# Fitting a minibinder to an AraC family transcriptional regulator

The starting design is a 67-residue, two-helix minibinder. Its second helix supplies most of the interface with the target, an AraC family transcriptional regulator from Flavobacterium.

Target sequence, possibly a single domain: MFLRTEIFPRTILAGNSIKMSFADNRSFELWSGFMPKRKKLANVRRNDLFSLQTYPKGFDFSDATREFTKWAGAAVNPEAEIPEDFKSIEIPEGKYAVFLHVGSGQTAAITFGHIFNHWLPNSGFELDDRPHFEILGAKYKNNDPDSEEEIFIPIR

Starting design: NDIELIMQQVEKGIKKLEEFEEMKEEDDDDDDDDDDDDEYELMLFPLRMAVKDASKQFGEFVYFYYQ

Modelled complex:
């Protein structure tokens, strides 16, 4: 469900990253490496987890073998020191279309399919060359039909 | 073909999650609700995230494939 457009402020994530493709899903490795050690992060700005993707220029969503970078992380204060166990990435300030997904992870196809198949083509916006991400906040419930998460799609 | 590859990722994720949850039900007879956050953080949450990402990517791919 579309919620709003918003200017998301410049944000620093600390976390882990992994290269993967649609045909070689490495999210288990990524989150298994990040979740136990996230407790070492001091000075987090919010308790929310970020699930983020960066796509190289010319990324082809119709080619399941194309590599992109997936991140699991948390937002930290801009001046926080990042422990050596973690990497960091900047989310540049910019405009996002924000959507709500209600449901378990298994139903994500419906939500993301609607965004890209219906909403975006009819919106008058185009994808911008910035990270895509989901924020797993206080209402996120892992594998629960009442779970809520916000989806941020970079637009211009 | 790319649809089969993505579907295999979805099926693998669901199968792994079901196997883990089935095994956990057998162990829960010992009443270990003090099971540390490590099992959740190392296994359950990441397995569920793998299913979520596979499902998400299927939704994204099907759109571009059928355009």
């Amino acid at each position: 469900m579309f919620l709003r457009t918003e200017i998301f402020p410049r944000t620093i994530l600390a976390g882990n990253s992994i290269k993967m493709s649609f045909a070689d899903n490495r999210s288990f490795e990524l989150w298994s490496g990040f979740m136990p050690k996230r407790k070492k992060l001091a000075n987090v700005r919010r308790n929310d987890l970020f699930s983020l993707q960066t796509y190289p220029k010319g990324f082809d969503f119709s080619d399941a073998t194309r590599e992109f970078t997936k991140w699991a992380g948390a937002a930290v204060n801009p001046e926080a020191e990042i422990p050596e166990d973690f990497k960091s990435i900047e989310i540049p300030e910019g405009k996002y279309a924000v959507f709500l997904h209600v449901g378990s992870g298994q139903t994500a196809a419906i939500t993301f399919g609607h965004i890209f198949n219906h909403w975006l083509p009819n919106s008058g916006f185009e994808l911008d060359d910035r990270p895509h991400f989901e924020i797993l906040g206080a209402k996120y419930k892992n594998n629960d039909p009442d779970s809520e998460e916000e989806i941020f799609i970079p637009i211009r | 073909n790319d649809i089969e590859l993505i579907m295999q990722q979805v099926e693998k994720g669901i199968k792994k999650l079901e196997e883990f949850e089935e095994m956990k039900e057998e162990d829960d007879d010992d009443d270990d609700d003090d099971d540390d956050d490590d099992e959740y953080e190392l296994m359950l949450f990441p397995l569920r995230m793998a299913v979520k990402d596979a499902s998400k990517q299927f939704g994204e791919f099907v759109y571009f494939y059928y355009q």

Along the second helix, binder Phe45, Pro46 and Met49 gather around target Trp31. Next, binder Lys52, Asp53 and Lys56 form salt bridges in a charged patch made of target Lys70, Glu134 and Glu149. Farther on, binder Glu60 lies against target Phe61, Phe112 and Phe116. The first helix touches the target loops carrying Ala23 and Ala64.

All structures and changes in binding described here come from computation, not measurement. Each variant is built from and compared with the best design so far, called the parent.

## Variant 1

Which way does predicted binding move with E21R + Y40I + R48Y?

Downward. Binder Tyr48 still touches target Asn142 and Asn143 but lacks the arginine's hydrogen bond to Asn142. The other replacements remove only marginal contacts, while binder Glu41 loses its salt bridges to target Arg38 and Lys39. These polar losses may explain the decline, and the parent stays.

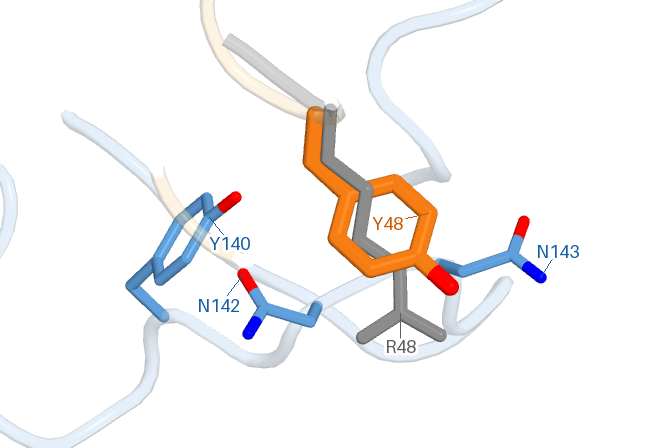
R48Y beside target Tyr140, Asn142 and Asn143, with the old side chain gray, the new one orange and target residues blue. Only one of the repeated predictions is pictured each time, with dashes for its possible hydrogen bonds; some don't hold up in repeat predictions, and the text doesn't count them.

## Variant 2

Suppose M49W + K52E are present. Is the design predicted to bind more poorly?

Yes, far more poorly. The variant cannot be placed reliably on the target, so its contacts are unknown. In the parent, binder Met49 rests on target Trp31 and Leu136, and binder Lys52 pairs with target Glu134 and Glu149. A glutamate would probably repel those acids, and tryptophan may be too bulky.

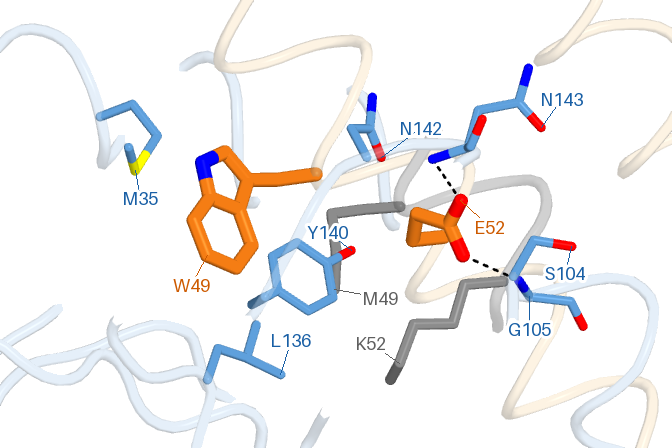
M49W + K52E near target Gly105, Leu136 and Tyr140.

## Variant 3

How does predicted affinity change with F45I + Y63L?

It falls. Binder Phe45 reaches target Trp31, Met35, Tyr140 and Asn142, whereas the smaller isoleucine keeps only Met35. Binder Leu63 gains packing against target Phe116 and Asn117, apparently too little to make up for the missing ring at position 45.

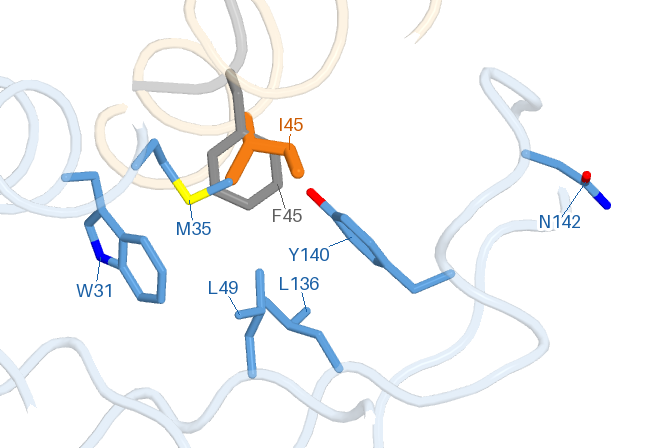
F45I among target Trp31, Met35, Tyr140 and Asn142.

## Variant 4

Should Q57W + Y63N take priority when choosing binders to make?

No, predicted binding falls. Binder Gln57 touches target Phe22, and tryptophan extends that contact to target Met20, Asn25 and Phe68. Binder Asn63 adds hydrogen bonds to the backbone of target Phe116 and Asn117. These added contacts do not explain the decline.

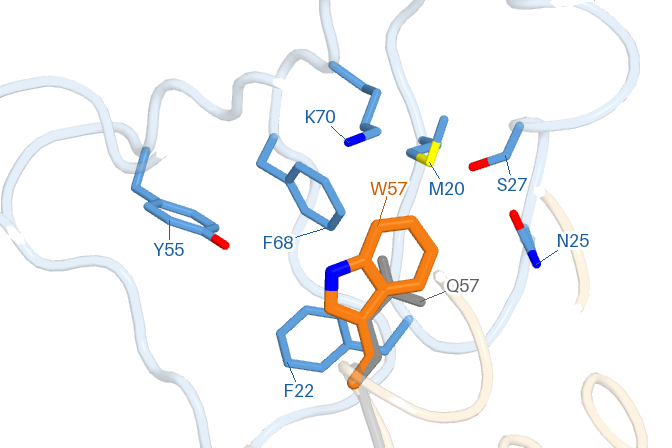
Q57W with target Met20, Phe22, Asn25 and Phe68.

## Variant 5

Is modelled binding worse or better with Q9Y + Y63H?

Worse. The amide of binder Gln9 hydrogen-bonds to the backbone of target Ala23 and Asn25, while tyrosine merely leans on Asn25. Binder Ala50 also loses its backbone bond to that residue. Binder His63 bonds to target Phe116 and Asn117, but the losses at the loop may matter more.

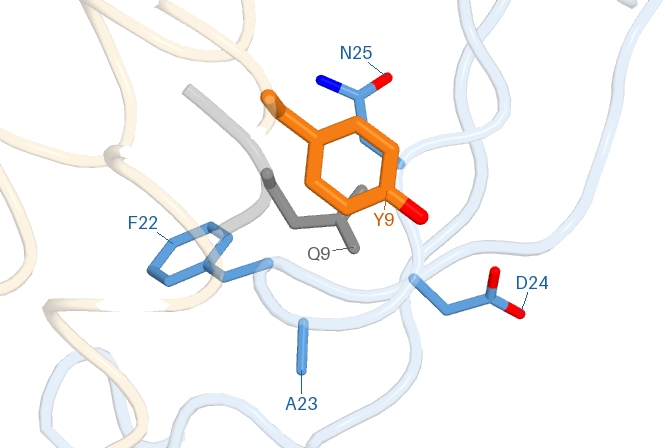
Q9Y beside target Phe22, Ala23, Asp24 and Asn25.

## Variant 6

Should we expect Q9M + E60K to boost binding?

No, expect a steep decline. Binder Met9 cannot make the glutamine's hydrogen bonds to the target backbone. Binder Lys60 finds new ones to target Gln53, Tyr55 and His132 but leaves target Phe61, and binder Lys52 loses its salt bridge to target Glu134. Either replacement could be responsible.

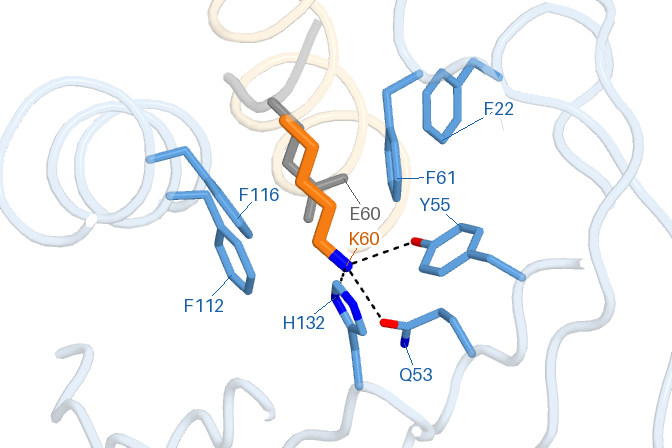
E60K among target Gln53, Tyr55, Phe112, Phe116 and His132.

## Variant 7

In which direction does E21L + G59I move computed binding?

Upward. Binder Gly59, with no side chain, only grazes the target, whereas isoleucine settles against target Ala109 and Phe112. Covering this nonpolar surface plausibly outweighs the hydrogen bonds lost by binder Ala50 and Ser55. Binder Leu21 makes no lasting target contact, though it may contribute indirectly. This variant becomes the parent.

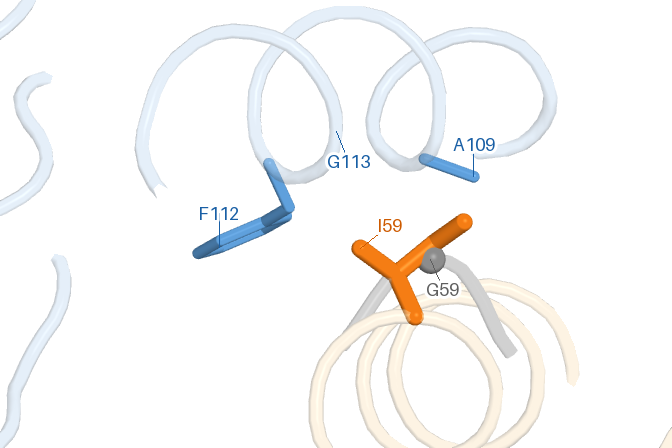
G59I beside target Ala109, Phe112 and Gly113.

## Variant 8

If the parent carries L47Y + Q57Y, is it predicted to be a poorer binder?

Yes, a poorer one. Binder position 47 touches target Phe28 with either side chain. Binder Tyr57 trades a hydrogen bond to target Asn25 for one to target Gln53 and adds packing on target Met20 and Phe68. Elsewhere, binder Glu41 and Met43 lose contacts, so the larger rings may disturb how the helix sits.

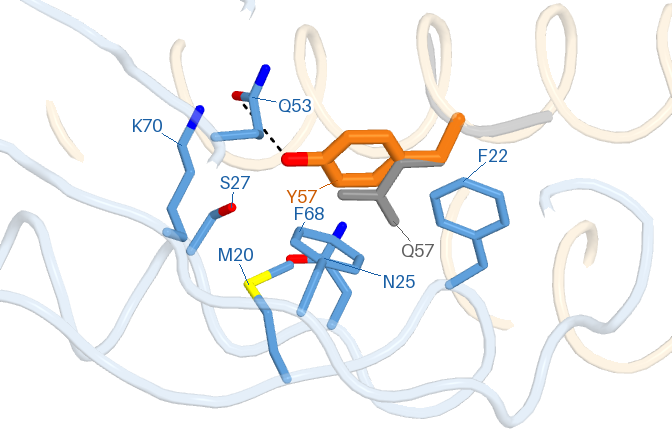
Q57Y with target Met20, Phe22, Gln53 and Phe68.

## Variant 9

What happens to predicted affinity with F45I + F61H + F64M?

It drops. Binder Ile45 keeps the phenylalanine's partners this time, but binder His61 loses target Asp63 while gaining a backbone hydrogen bond, and binder Met64 loses target Leu127. Giving up broad, nonpolar rings may loosen the fit, although no single replacement can be blamed.

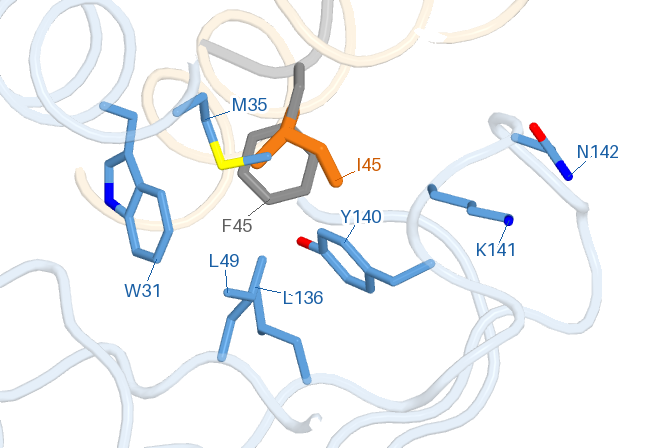
F45I among target Trp31, Met35, Tyr140 and Lys141.

## Variant 10

Does L44Q + L47R + F64H deserve priority for testing?

No, predicted binding falls sharply. No trustworthy bound arrangement emerges. In the parent, binder Leu47 covers target Phe28, binder Phe64 meets target Phe61 and Leu127, and binder Leu44 skims target Asn142. Making all three polar probably removes useful hydrophobic packing.

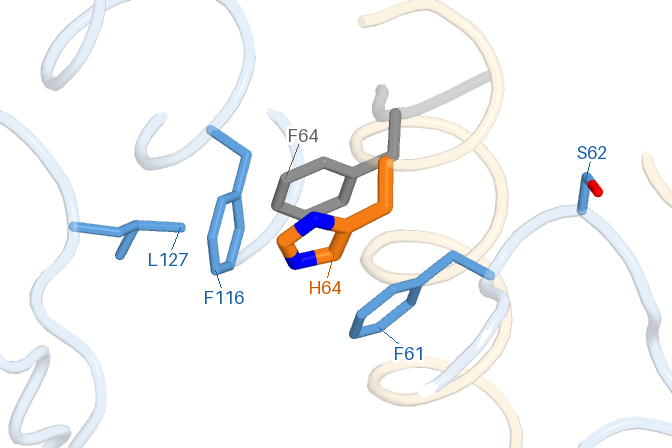
F64H near target Phe61, Ser62, Phe116 and Leu127.

## Variant 11

Does R48L + E60M make computed binding worse or better?

Better. Binder Leu48 keeps the arginine's packing on target Asn142 and Asn143. Binder Glu60 touches only target Phe116 in the parent, while methionine also reaches target Phe61 and His132. A flexible, uncharged side chain likely suits this aromatic patch better than a carboxylate does. Both replacements pass into the parent, their separate effects unknown.

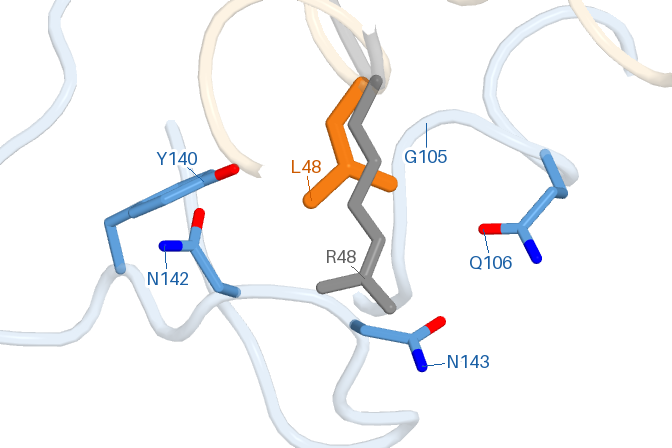
R48L beside target Tyr140, Asn142 and Asn143.

## Variant 12

Can we expect a boost in binding from L42Q + P46A + K56R?

Yes, a boost is predicted. Binder Gln42 and Ala46 keep their predecessors' contacts. Binder Arg56 preserves the salt bridge to target Glu134 and the hydrogen bond to target Gln53, and now packs against Gln53 too. Removing a proline may also steady the helix, and nearby binder Glu41 gains a backbone hydrogen bond to target Asn142. All three replacements are carried forward.

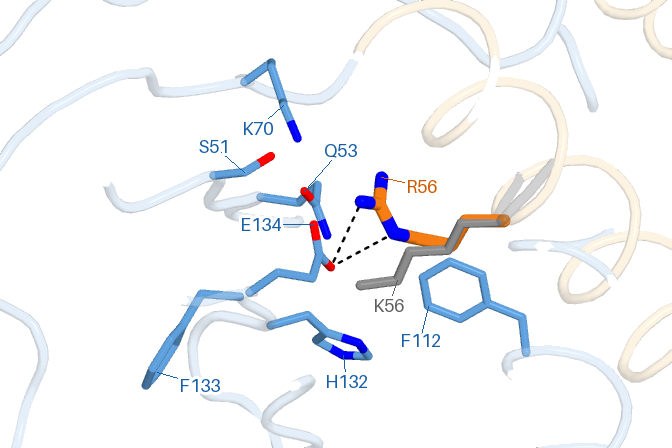
K56R among target Gln53, Lys70, Phe112 and Glu134.

## Variant 13

Where does predicted binding go with L17R + M49W?

Far downward. Binder Arg17 swaps the leucine's packing on target Gln106 for a hydrogen bond to target Asn143. Binder Trp49 leaves target Tyr140 and presses against target Ser51, Glu134 and Glu149, while binder Lys52 loses its salt bridge to Glu134. The large ring may be crowding the charged patch.

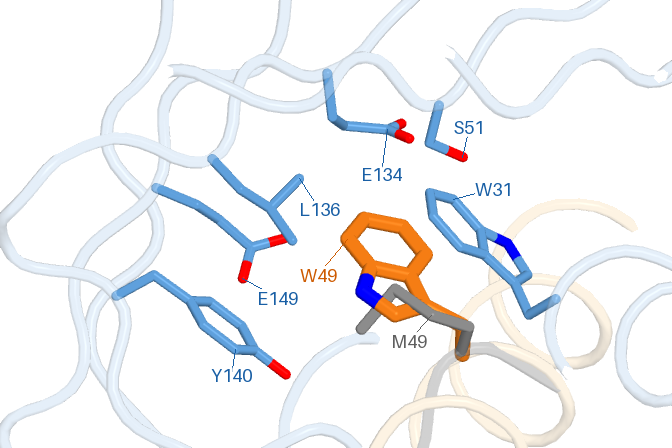
M49W with target Trp31, Ser51, Glu134, Leu136 and Glu149.

## Variant 14

Suppose the design has I6A + M49Q. Is poorer binding predicted?

No, it is about as good as before. Binder Ala6 gives up most of the isoleucine's contact with target Phe22 and Ala64. Binder Gln49 retains target Trp31 but not Leu136 or Tyr140. That packing seems dispensable, or is offset as binder Lys52 settles against target Glu134. The parent stays.

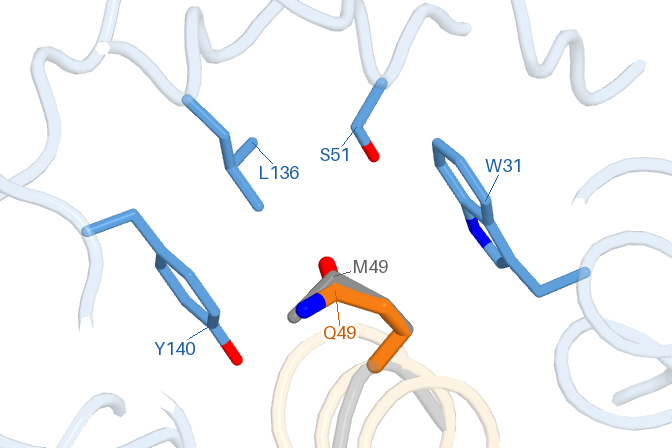
M49Q beside target Trp31, Ser51, Leu136 and Tyr140.

## Variant 15

How does predicted affinity respond to D2Q + Y65I?

It holds steady. Binder Asp2 sits near the like charge of target Asp63, and glutamine offers a hydrogen bond there instead. Binder Ile65 touches target Ser62 as the tyrosine does. The friendlier chemistry brings no clear gain, perhaps because both positions lie near the chain ends, and neither replacement is kept.

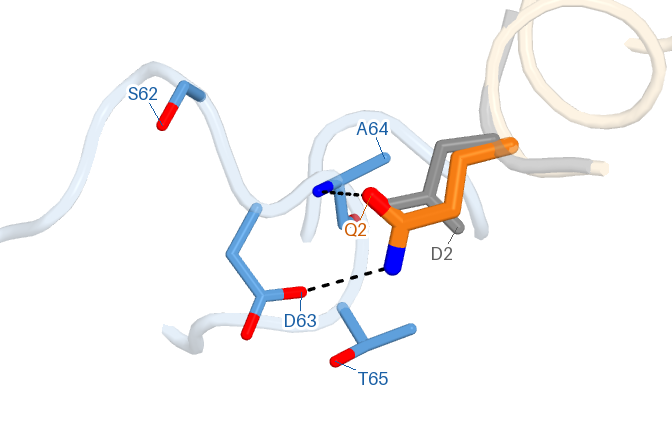
D2Q beside target Ser62, Asp63 and Ala64.

## Variant 16

Should a binder with D2Q + F20H + F61V be among the first made?

No, predicted binding drops a long way. Binder Phe61 spans target Phe22, Ser62, Asp63 and Ala64, but valine reaches only Phe22. Binder Gln2 keeps the hydrogen bond to target Ala64. Binder position 20 has no stable target contact either way, though histidine could unsettle the binder's own fold. Since variant 15 tolerates D2Q, the lost phenylalanines are the likelier causes.

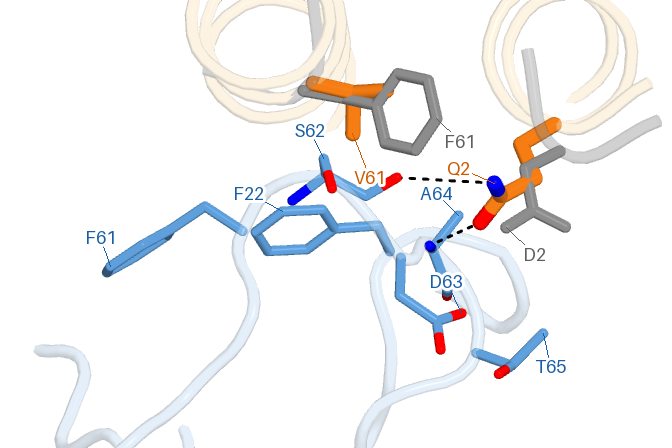
D2Q + F61V with target Phe22, Ser62, Asp63 and Ala64.

## Variant 17

Is predicted binding worse or better with D2Q + M49Q?

Neither; it is essentially unchanged. Binder Gln2 hydrogen-bonds to target Asp63, and binder Gln49 stays on target Trp31 while bonding to target Tyr140. Packing on target Leu136 disappears, as does the hydrogen bond from binder Arg56 to target Gln53. Gains and losses may cancel, and the parent stays.

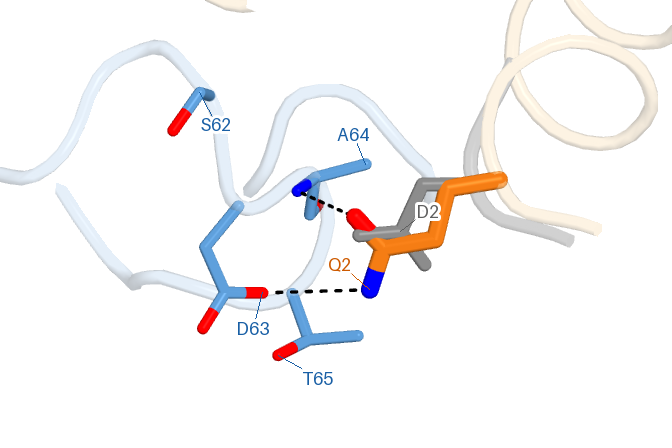
D2Q near target Asp63, Ala64 and Thr65.

## What this target wants from a binder

The best design is variant 12, which carries E21L + L42Q + P46A + R48L + K56R + G59I + E60M. It is predicted to bind far better than the starting design, and its interface is modelled with confidence.

Final design: NDIELIMQQVEKGIKKLEEFLEMKEEDDDDDDDDDDDDEYEQMLFALLMAVKDASRQFIMFVYFYYQ

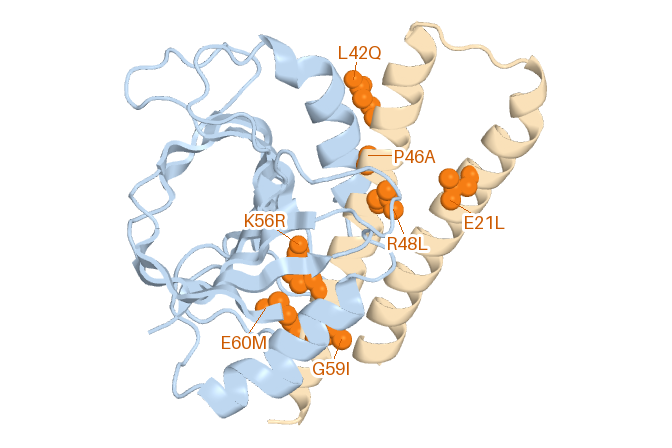
The final complex, with the target pale blue, the binder pale orange and side chains that differ from the start as orange spheres.

The predictions favor a helix with nonpolar stretches on both sides of a charged center. On one side, binder Phe45, Ala46 and Leu47 cover the surface around target Phe28 and Trp31, with binder Leu48 against the neighboring loop. On the other, binder Ile59, Met60 and Phe64 meet the patch formed by target Phe61, Phe112 and Phe116, while binder Phe61 lays its ring against target Phe22.

In the center, they favor complementary charges: binder Lys52 and Arg56 facing the acidic region around target Glu134, and binder Asp53 facing target Lys70. On the first helix, binder Gln9 supplies an amide for the target's loop backbone. Binder positions 2, 6 and 65 appear tolerant, and position 49 accepts methionine or glutamine.

The predictions disfavor large rings at binder positions 49 and 57, an acid at 52, lysine at 60, and the loss of Gln9 or the phenylalanines at 45, 61 and 64. Because every variant combines replacements, these preferences are inferences. Together they suggest that matching the size and chemistry of each target patch matters more than simply adding contacts.